Side-chain changes in a nanobody modelled against a DUF6455 family protein

The starting design was a nanobody (VHH) that met its target, a DUF6455 family protein from Paracoccaceae, through all three CDR loops.

Target sequence: MIGLTRLDRHATLVGRMAETTGIDMADALVTGRLSGPSLRGAVLRCCGCDKAEACQGWLDAQERGRQERQAGAAPATAPDYCRNRDLMARLRP

Starting nanobody: QVQLVESGGGLVQAGGSLRLSCAASGFTFIINSMYWYRQAPGKEREWVAAIRILFGITEYADSVKGRFTISRDNAKNTVYLQMNSLKPEDTAVYYCYVPLRGDYWGQGTQVTVSA

Computed backbone of the complex, before any changes:
């Protein structure tokens, strides 16, 4: 079983990726566009990713840029290495 | 803004029970882990219990295993700590904590266990 620390890291990355790519995860869950099992699957896929450091750096940069240009900016698209990029694209409103 | 509000602390005799609550807001509850820590006077803050909310996976410090249970209610965005068979050494301020980009701590709730 994956340890709690690894699950925490990758759940955080999934949540940050959703935010950065314009996904309202709470709304997706309430409206049924995202299920609990699908979200657990996304976290487990992310746990299998070997690009966690690149992902963190990319998210850090996106979050800095978003804070500076917040009004009117389109959400970023997930990097090509993200194992959840297709999920993020499908959940985009 | 992130808010964590603890409640349920109080004075109880050894062997008694208390249930602490931590109401959370300002972040997506289900994707996060939440933690209980405690700090006794003159001691370092120490980890007590953790829950991976999405998976329902729990972990406990050895000193509380079998006596404390961490749980959550996703509808209320609330984490609980059920404390049974309390001992005087459990006396501390209990804090809930979420490790977002910044460390966020609640205000704490005092638990006092008398002999």
């Amino acid at each position: 079983m994956i340890g709690l620390t690894r699950l925490d890291r990758h759940a955080t990355l999934v949540g940050r990726m959703a935010e950065t790519t314009g996904i309202d995860m709470a709304d997706a869950l309430v409206t049924g566009r995202l299920s609990g099992p699908s979200l657990r699957g996304a976290v487990l896929r992310c746990c299998g990713c070997d690009k966690a450091e690149a992902c963190q750096g990319w998210l850090d940069a996106q979050e800095r840029g978003r804070q500076e240009r917040q009004a009117g900016a389109a959400p970023a698209t997930a990097p090509d290495y993200c194992r959840n990029r297709d999920l993020m694209a499908r959940l985009r409103p | 803004q992130v808010q964590l509000v603890e409640s349920g602390g109080g004075l109880v005799q050894a062997g008694g029970s208390l249930r602490l609550s931590c109401a959370a807001s300002g972040f997506t509850f289900i994707i996060n882990s939440m933690y209980w820590y405690r700090q006794a006077p003159g001691k370092e803050r120490e980890w007590v219990a953790a829950i991976r909310i999405l998976f329902g996976i729990t972990e406990y410090a050895d000193s509380v295993k079998g006596r404390f249970t961490i749980s959550r209610d996703n509808a209320k965005n609330t984490v609980y700590l059920q404390m049974n068979s309390l001992k005087p050494e459990d006396t501390a301020v209990y804090y809930c904590y979420v490790p977002l980009r910044g460390d966020y701590w609640g205000q704490g709730t005092q638990v006092t266990v008398s002999a």

Residues are numbered sequentially along each chain, not by an antibody scheme. In CDR1, I31 lay against target A11, M25 and L39, while S33 and Y35 hydrogen-bonded to target D8. In CDR2, R52 formed a salt bridge with D8, and L54 and F55 covered a helical surface comprising target L7, L39, R40, V43 and L44. R101 in CDR3 paired with target E19 and E63 but lay near the like charges of R16 and R66.

All structures and effects were computed, and none was measured experimentally. Each mutant was built from and compared with the incumbent, the best design up to that point.

Changing F to Y at position 55 was predicted to weaken binding greatly. F55 had rested against target L7, R40, V43 and L44, whereas the mutant could not be placed with confidence. The added hydroxyl was probably hard to accommodate on this largely nonpolar patch.

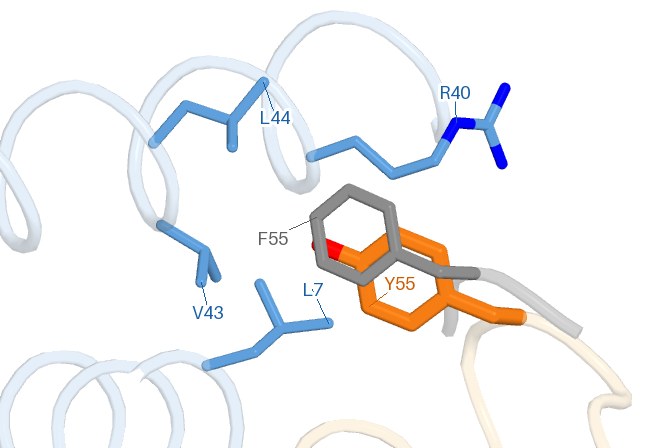
F to Y at position 55 near target L7, R40, V43 and L44, with the old side chain gray, the new one orange and target residues blue. Only one of the repeated predictions is pictured each time, with dashes for its possible hydrogen bonds; the text counts only contacts that most of the models share.

With Y to F at position 35, predicted binding was stronger, and this mutant became the incumbent. Removing the hydroxyl ended the hydrogen bond to target D8, and F35 made no consistent contact in its place. The bond was apparently dispensable here, but the contacts did not explain the gain.

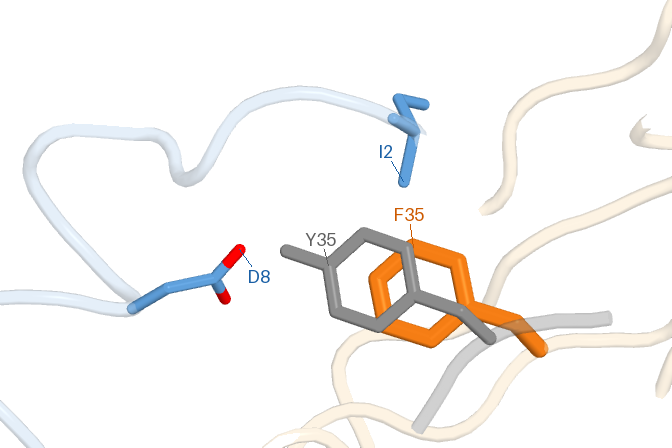
Y to F at position 35, with target I2 and D8.

The change of I to L at position 31 was predicted to be harmful and was not kept. I31 had touched target A11, M25 and L39, while leucine reached only L39. Moving the side-chain branch point seemed to reduce coverage of the hydrophobic surface in this background.

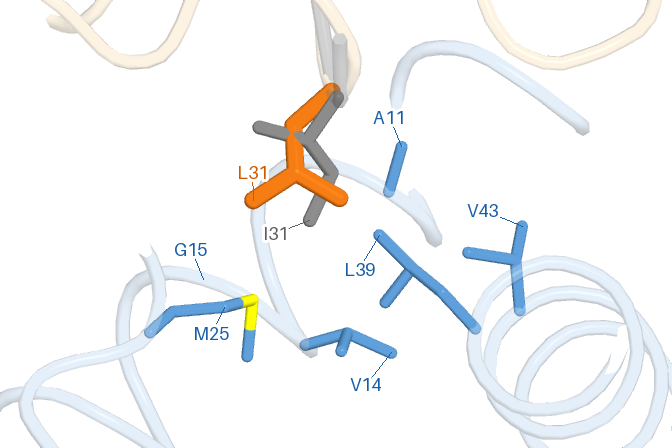
I to L at position 31, with target A11, M25 and L39.

The mutant with R to F at position 52 was expected to be a much weaker binder. In the incumbent, R52 hydrogen-bonded to target T5 and formed a salt bridge with D8. A phenyl ring can do neither, which plausibly explained why no reliable binding mode emerged.

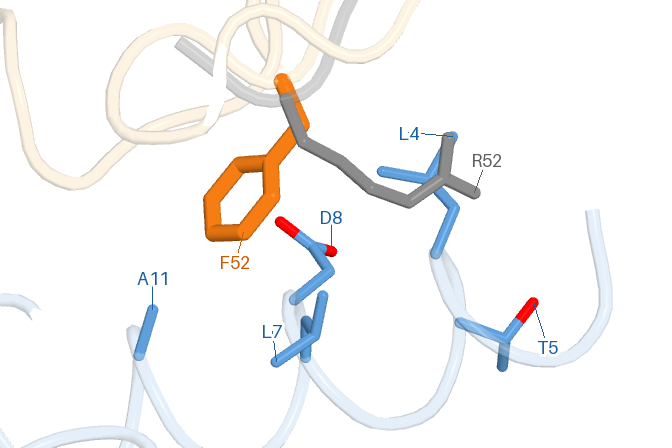
R to F at position 52, with target T5, L7 and D8.

Replacing L with E at position 54 was predicted to weaken binding greatly and left the complex poorly defined. L54 had nestled against target L39, R40 and V43. Although glutamate might in principle pair with R40, the cost of placing a charge among nonpolar groups probably dominated.

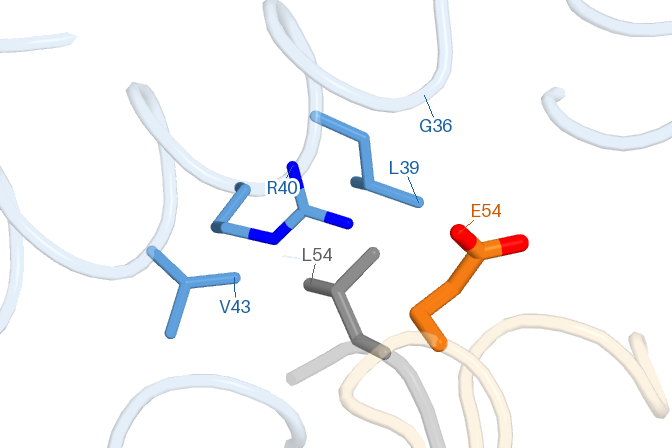
L to E at position 54, with target L39, R40 and V43.

Three CDR1 changes, T to L at position 28, I to L at position 31 and S to V at position 33, together gave stronger predicted binding and were carried forward. T28 had only grazed target A26, whereas L28 lay against both M25 and A26. L31 again touched only L39, and V33 exchanged the serine's hydrogen bond to D8 for simple packing. Added hydrophobic contact may have offset the losses, but no single change could be credited.

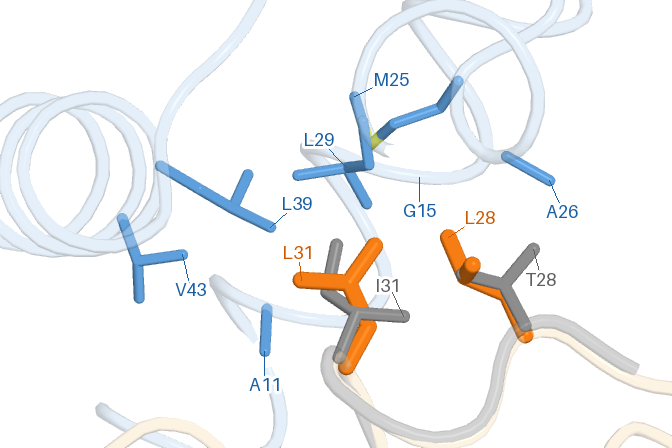
T to L at position 28 and I to L at position 31, with target A11, M25, A26 and L39.

Combining L to K at position 28, I to V at position 57 and E to R at position 59 was predicted to be very harmful, with no dependable placement on the target. L28 had covered target M25 and A26, while in CDR2, I57 barely reached L7 and E59 had no persistent partner. A charged lysine at the nonpolar site was a plausible cause, although the other changes could not be excluded.

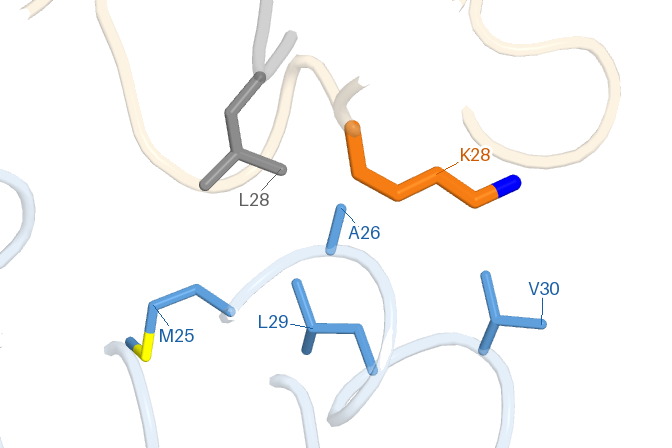
L to K at position 28, with target M25, A26 and L29.

A mutant carrying L to W at position 54, E to F at position 59 and R to H at position 101 was expected to be a far weaker binder. Its position on the target was uncertain. Tryptophan may have crowded the site that L54 filled at target L39, R40 and V43, and histidine, being shorter and mostly neutral, was unlikely to preserve the salt bridge from R101 to target E63. E59 had no regular contact to lose. The individual effects were not separable.

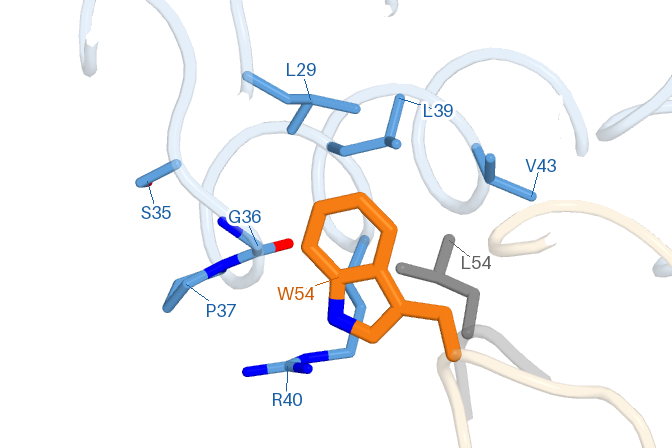
L to W at position 54, overlaid on the incumbent's pose, with target L39, R40 and V43.

For L to S at position 31, predicted binding was much weaker and the docking unreliable. L31 had leaned on target L39, and a small polar serine presumably left that hydrophobic surface uncovered.

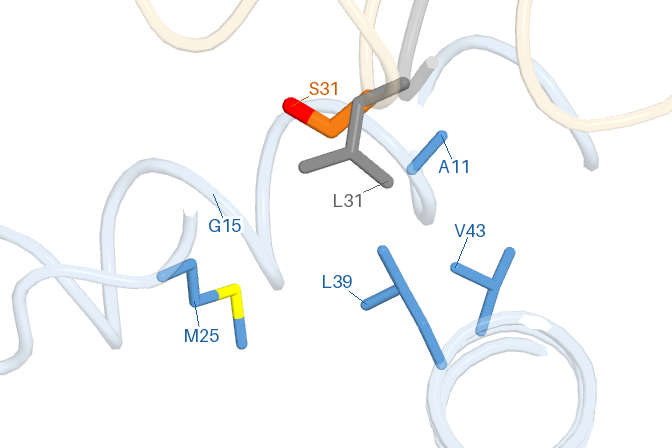
L to S at position 31, with target A11, M25 and L39.

Changing F to N at position 55 was predicted to weaken binding severely, and no convincing complex was obtained. Asparagine offered a short amide where the ring had spanned target L7, R40, V43 and L44. Together with the tyrosine result, this suggested a need for a large, wholly nonpolar side chain.

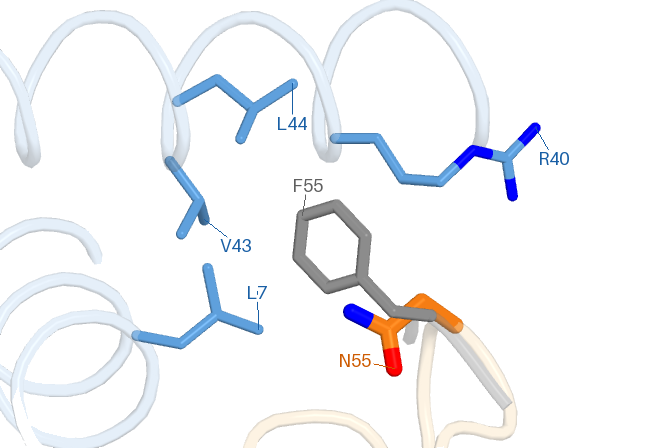
F to N at position 55, overlaid on the incumbent's pose, with target L7, R40, V43 and L44.

The reversion of F to Y at position 35 was predicted to strengthen binding and was retained. Neither residue held a steady target contact, although binder I57 now reached target L4. Because the opposite change had been favored before CDR1 was altered, the preference seemed to depend on neighboring residues, for reasons the contacts left unclear.

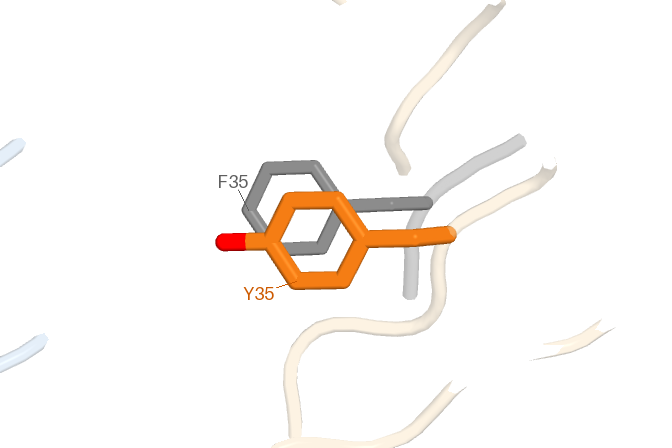
F to Y at position 35, with no target residue near enough to be drawn.

With L to F at position 54, the design was expected to be a much weaker binder. L54 had contacted target L39, R40 and V43, with a backbone hydrogen bond to R40, but the mutant had no well-defined pose. Since phenylalanine is also hydrophobic, its bulk and flat shape were the likely problem.

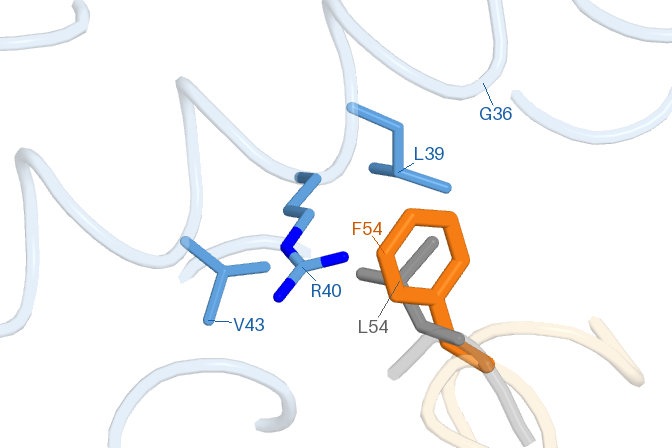
L to F at position 54, with target L39, R40 and V43.

The change of R to K at position 52 was predicted to be strongly harmful. Lysine kept both the packing against target L4 and D8 and the salt bridge to D8, while binder E59 lost contact with L4. These differences hardly accounted for so large an effect. Arginine's broad guanidinium group, with its additional hydrogen-bond donors, may have mattered beyond its charge.

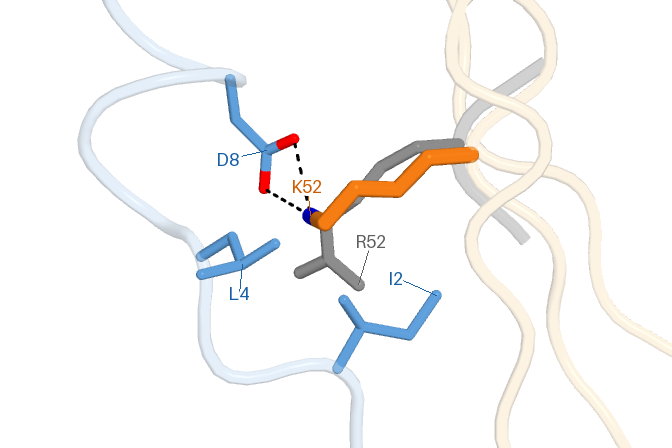
R to K at position 52, with target I2, L4 and D8.

Predicted binding was far weaker with L to Y at position 54. Tyrosine only brushed target R40, losing the leucine's packing and its backbone hydrogen bond. In CDR1, I30 gained target L29 while L31 lost M25, suggesting that the ring did not fit and shifted the nanobody.

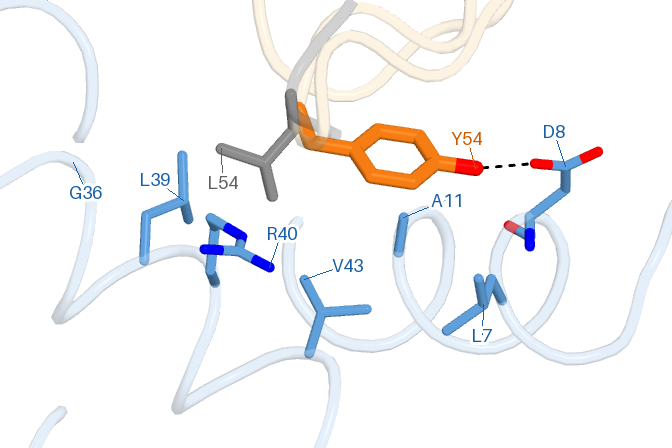
L to Y at position 54, with target G36, L39, R40 and V43.

Changing L to I at position 54 was predicted to weaken binding, though less than the other replacements there. Isoleucine retained target L39 and R40 but lost V43 and the backbone hydrogen bond, and binder L31 no longer touched M25. As the two residues are isomers, the site appeared to select for shape as well as size and hydrophobicity.

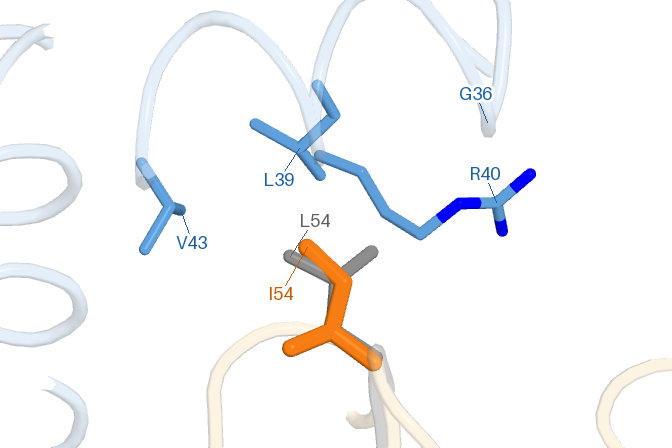
L to I at position 54, with target L39, R40 and V43.

The reversion of L to I at position 31 was predicted to be essentially neutral, so the incumbent kept leucine. L31 by then touched target M25 and L39, whereas isoleucine touched A11 and L39. One nonpolar contact apparently compensated for the other, and the earlier preference for isoleucine did not hold in this background.

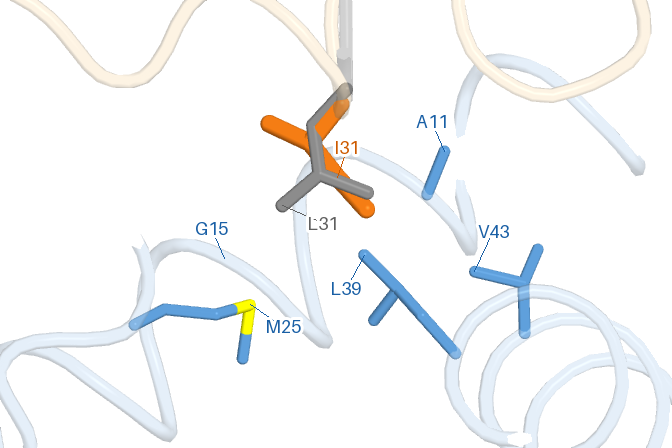
L to I at position 31, with target A11, M25 and L39.

Replacing I with D at position 57 was predicted to be helpful and produced a new incumbent. I57 had lain against target L4, whereas aspartate made only glancing contact with I2. Elsewhere, binder V33 and A50 gained packing against I2, and Y35 hydrogen-bonded to its backbone. R52 gave up its packing on L4 and D8, and E59 also left L4. The benefit therefore seemed indirect, arising from a rearrangement of the target's N-terminal loop.

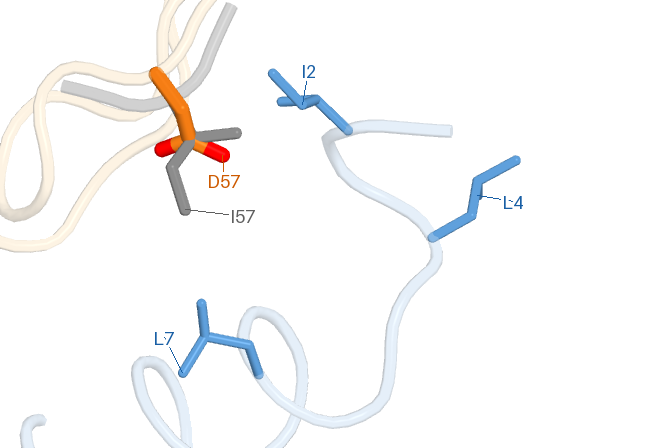
I to D at position 57, with target I2, L4 and L7.

The combination of V to P at position 33, R to H at position 52 and R to S at position 101 gave much weaker predicted binding and no trustworthy pose. V33 had packed against target I2 and G3, R52 had engaged I2, T5, L7 and D8, and R101 had paired with E63 while lying near R16. Both salt bridges were probably lost, and proline may have distorted CDR1. The result agreed with the earlier sensitivity of position 52 but could not be assigned to it alone.

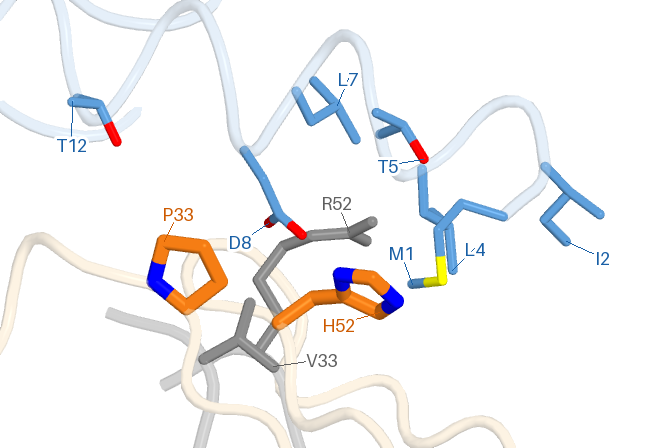
R to H at position 52 and V to P at position 33, with target I2, T5, L7 and D8.

The mutant with D to Q at position 57 was expected to be a far weaker binder. The light contact at this position moved from target I2 to L7. Binder V33 and R52 lost their packing against I2, and L54 lost its backbone hydrogen bond to R40. Polarity alone was thus insufficient, and aspartate's short length or negative charge may have supported the arrangement around I2.

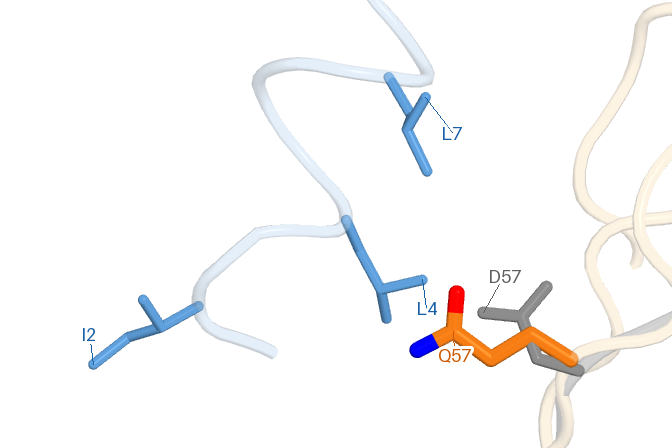
D to Q at position 57, with target I2, L4 and L7.

The best design overall carried T to L at position 28, I to L at position 31, S to V at position 33 and I to D at position 57, with Y35 restored. Its interface was modelled with confidence, and its predicted binding was much stronger than that of the starting design.

Final nanobody: QVQLVESGGGLVQAGGSLRLSCAASGFLFILNVMYWYRQAPGKEREWVAAIRILFGDTEYADSVKGRFTISRDNAKNTVYLQMNSLKPEDTAVYYCYVPLRGDYWGQGTQVTVSA

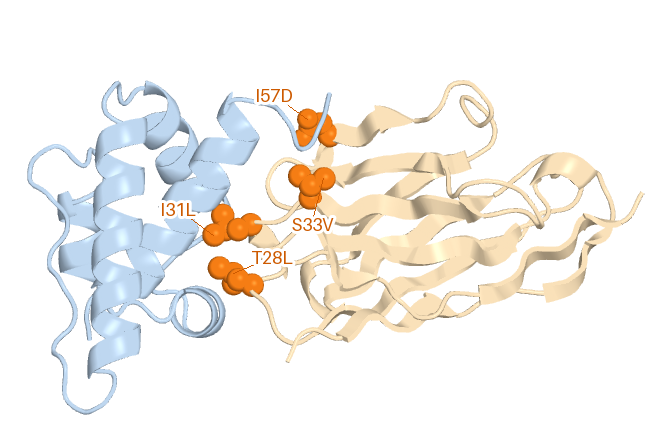
The final complex, with the target pale blue, the nanobody pale orange and side chains that differ from the start as orange spheres.

The predictions favored a binder anchored by three CDR2 residues: arginine at 52 for target D8 and T5, leucine at 54 for L39, R40 and V43, and phenylalanine at 55 for L7, R40, V43 and L44. In CDR1 they favored leucine or isoleucine at 31 against target L39. Leucine at 28, over target M25 and A26, and valine at 33 belonged to the preferred design but were never tested alone, nor was the pairing of R101 with target E63. Aspartate was preferred at 57, apparently helping binder V33, Y35, A50 and E59 to gather around target I2. The predictions argued against aromatic, acidic or beta-branched residues at 54, polar groups at 55, serine at 31, glutamine at 57, and replacing the arginine at 52, even with lysine.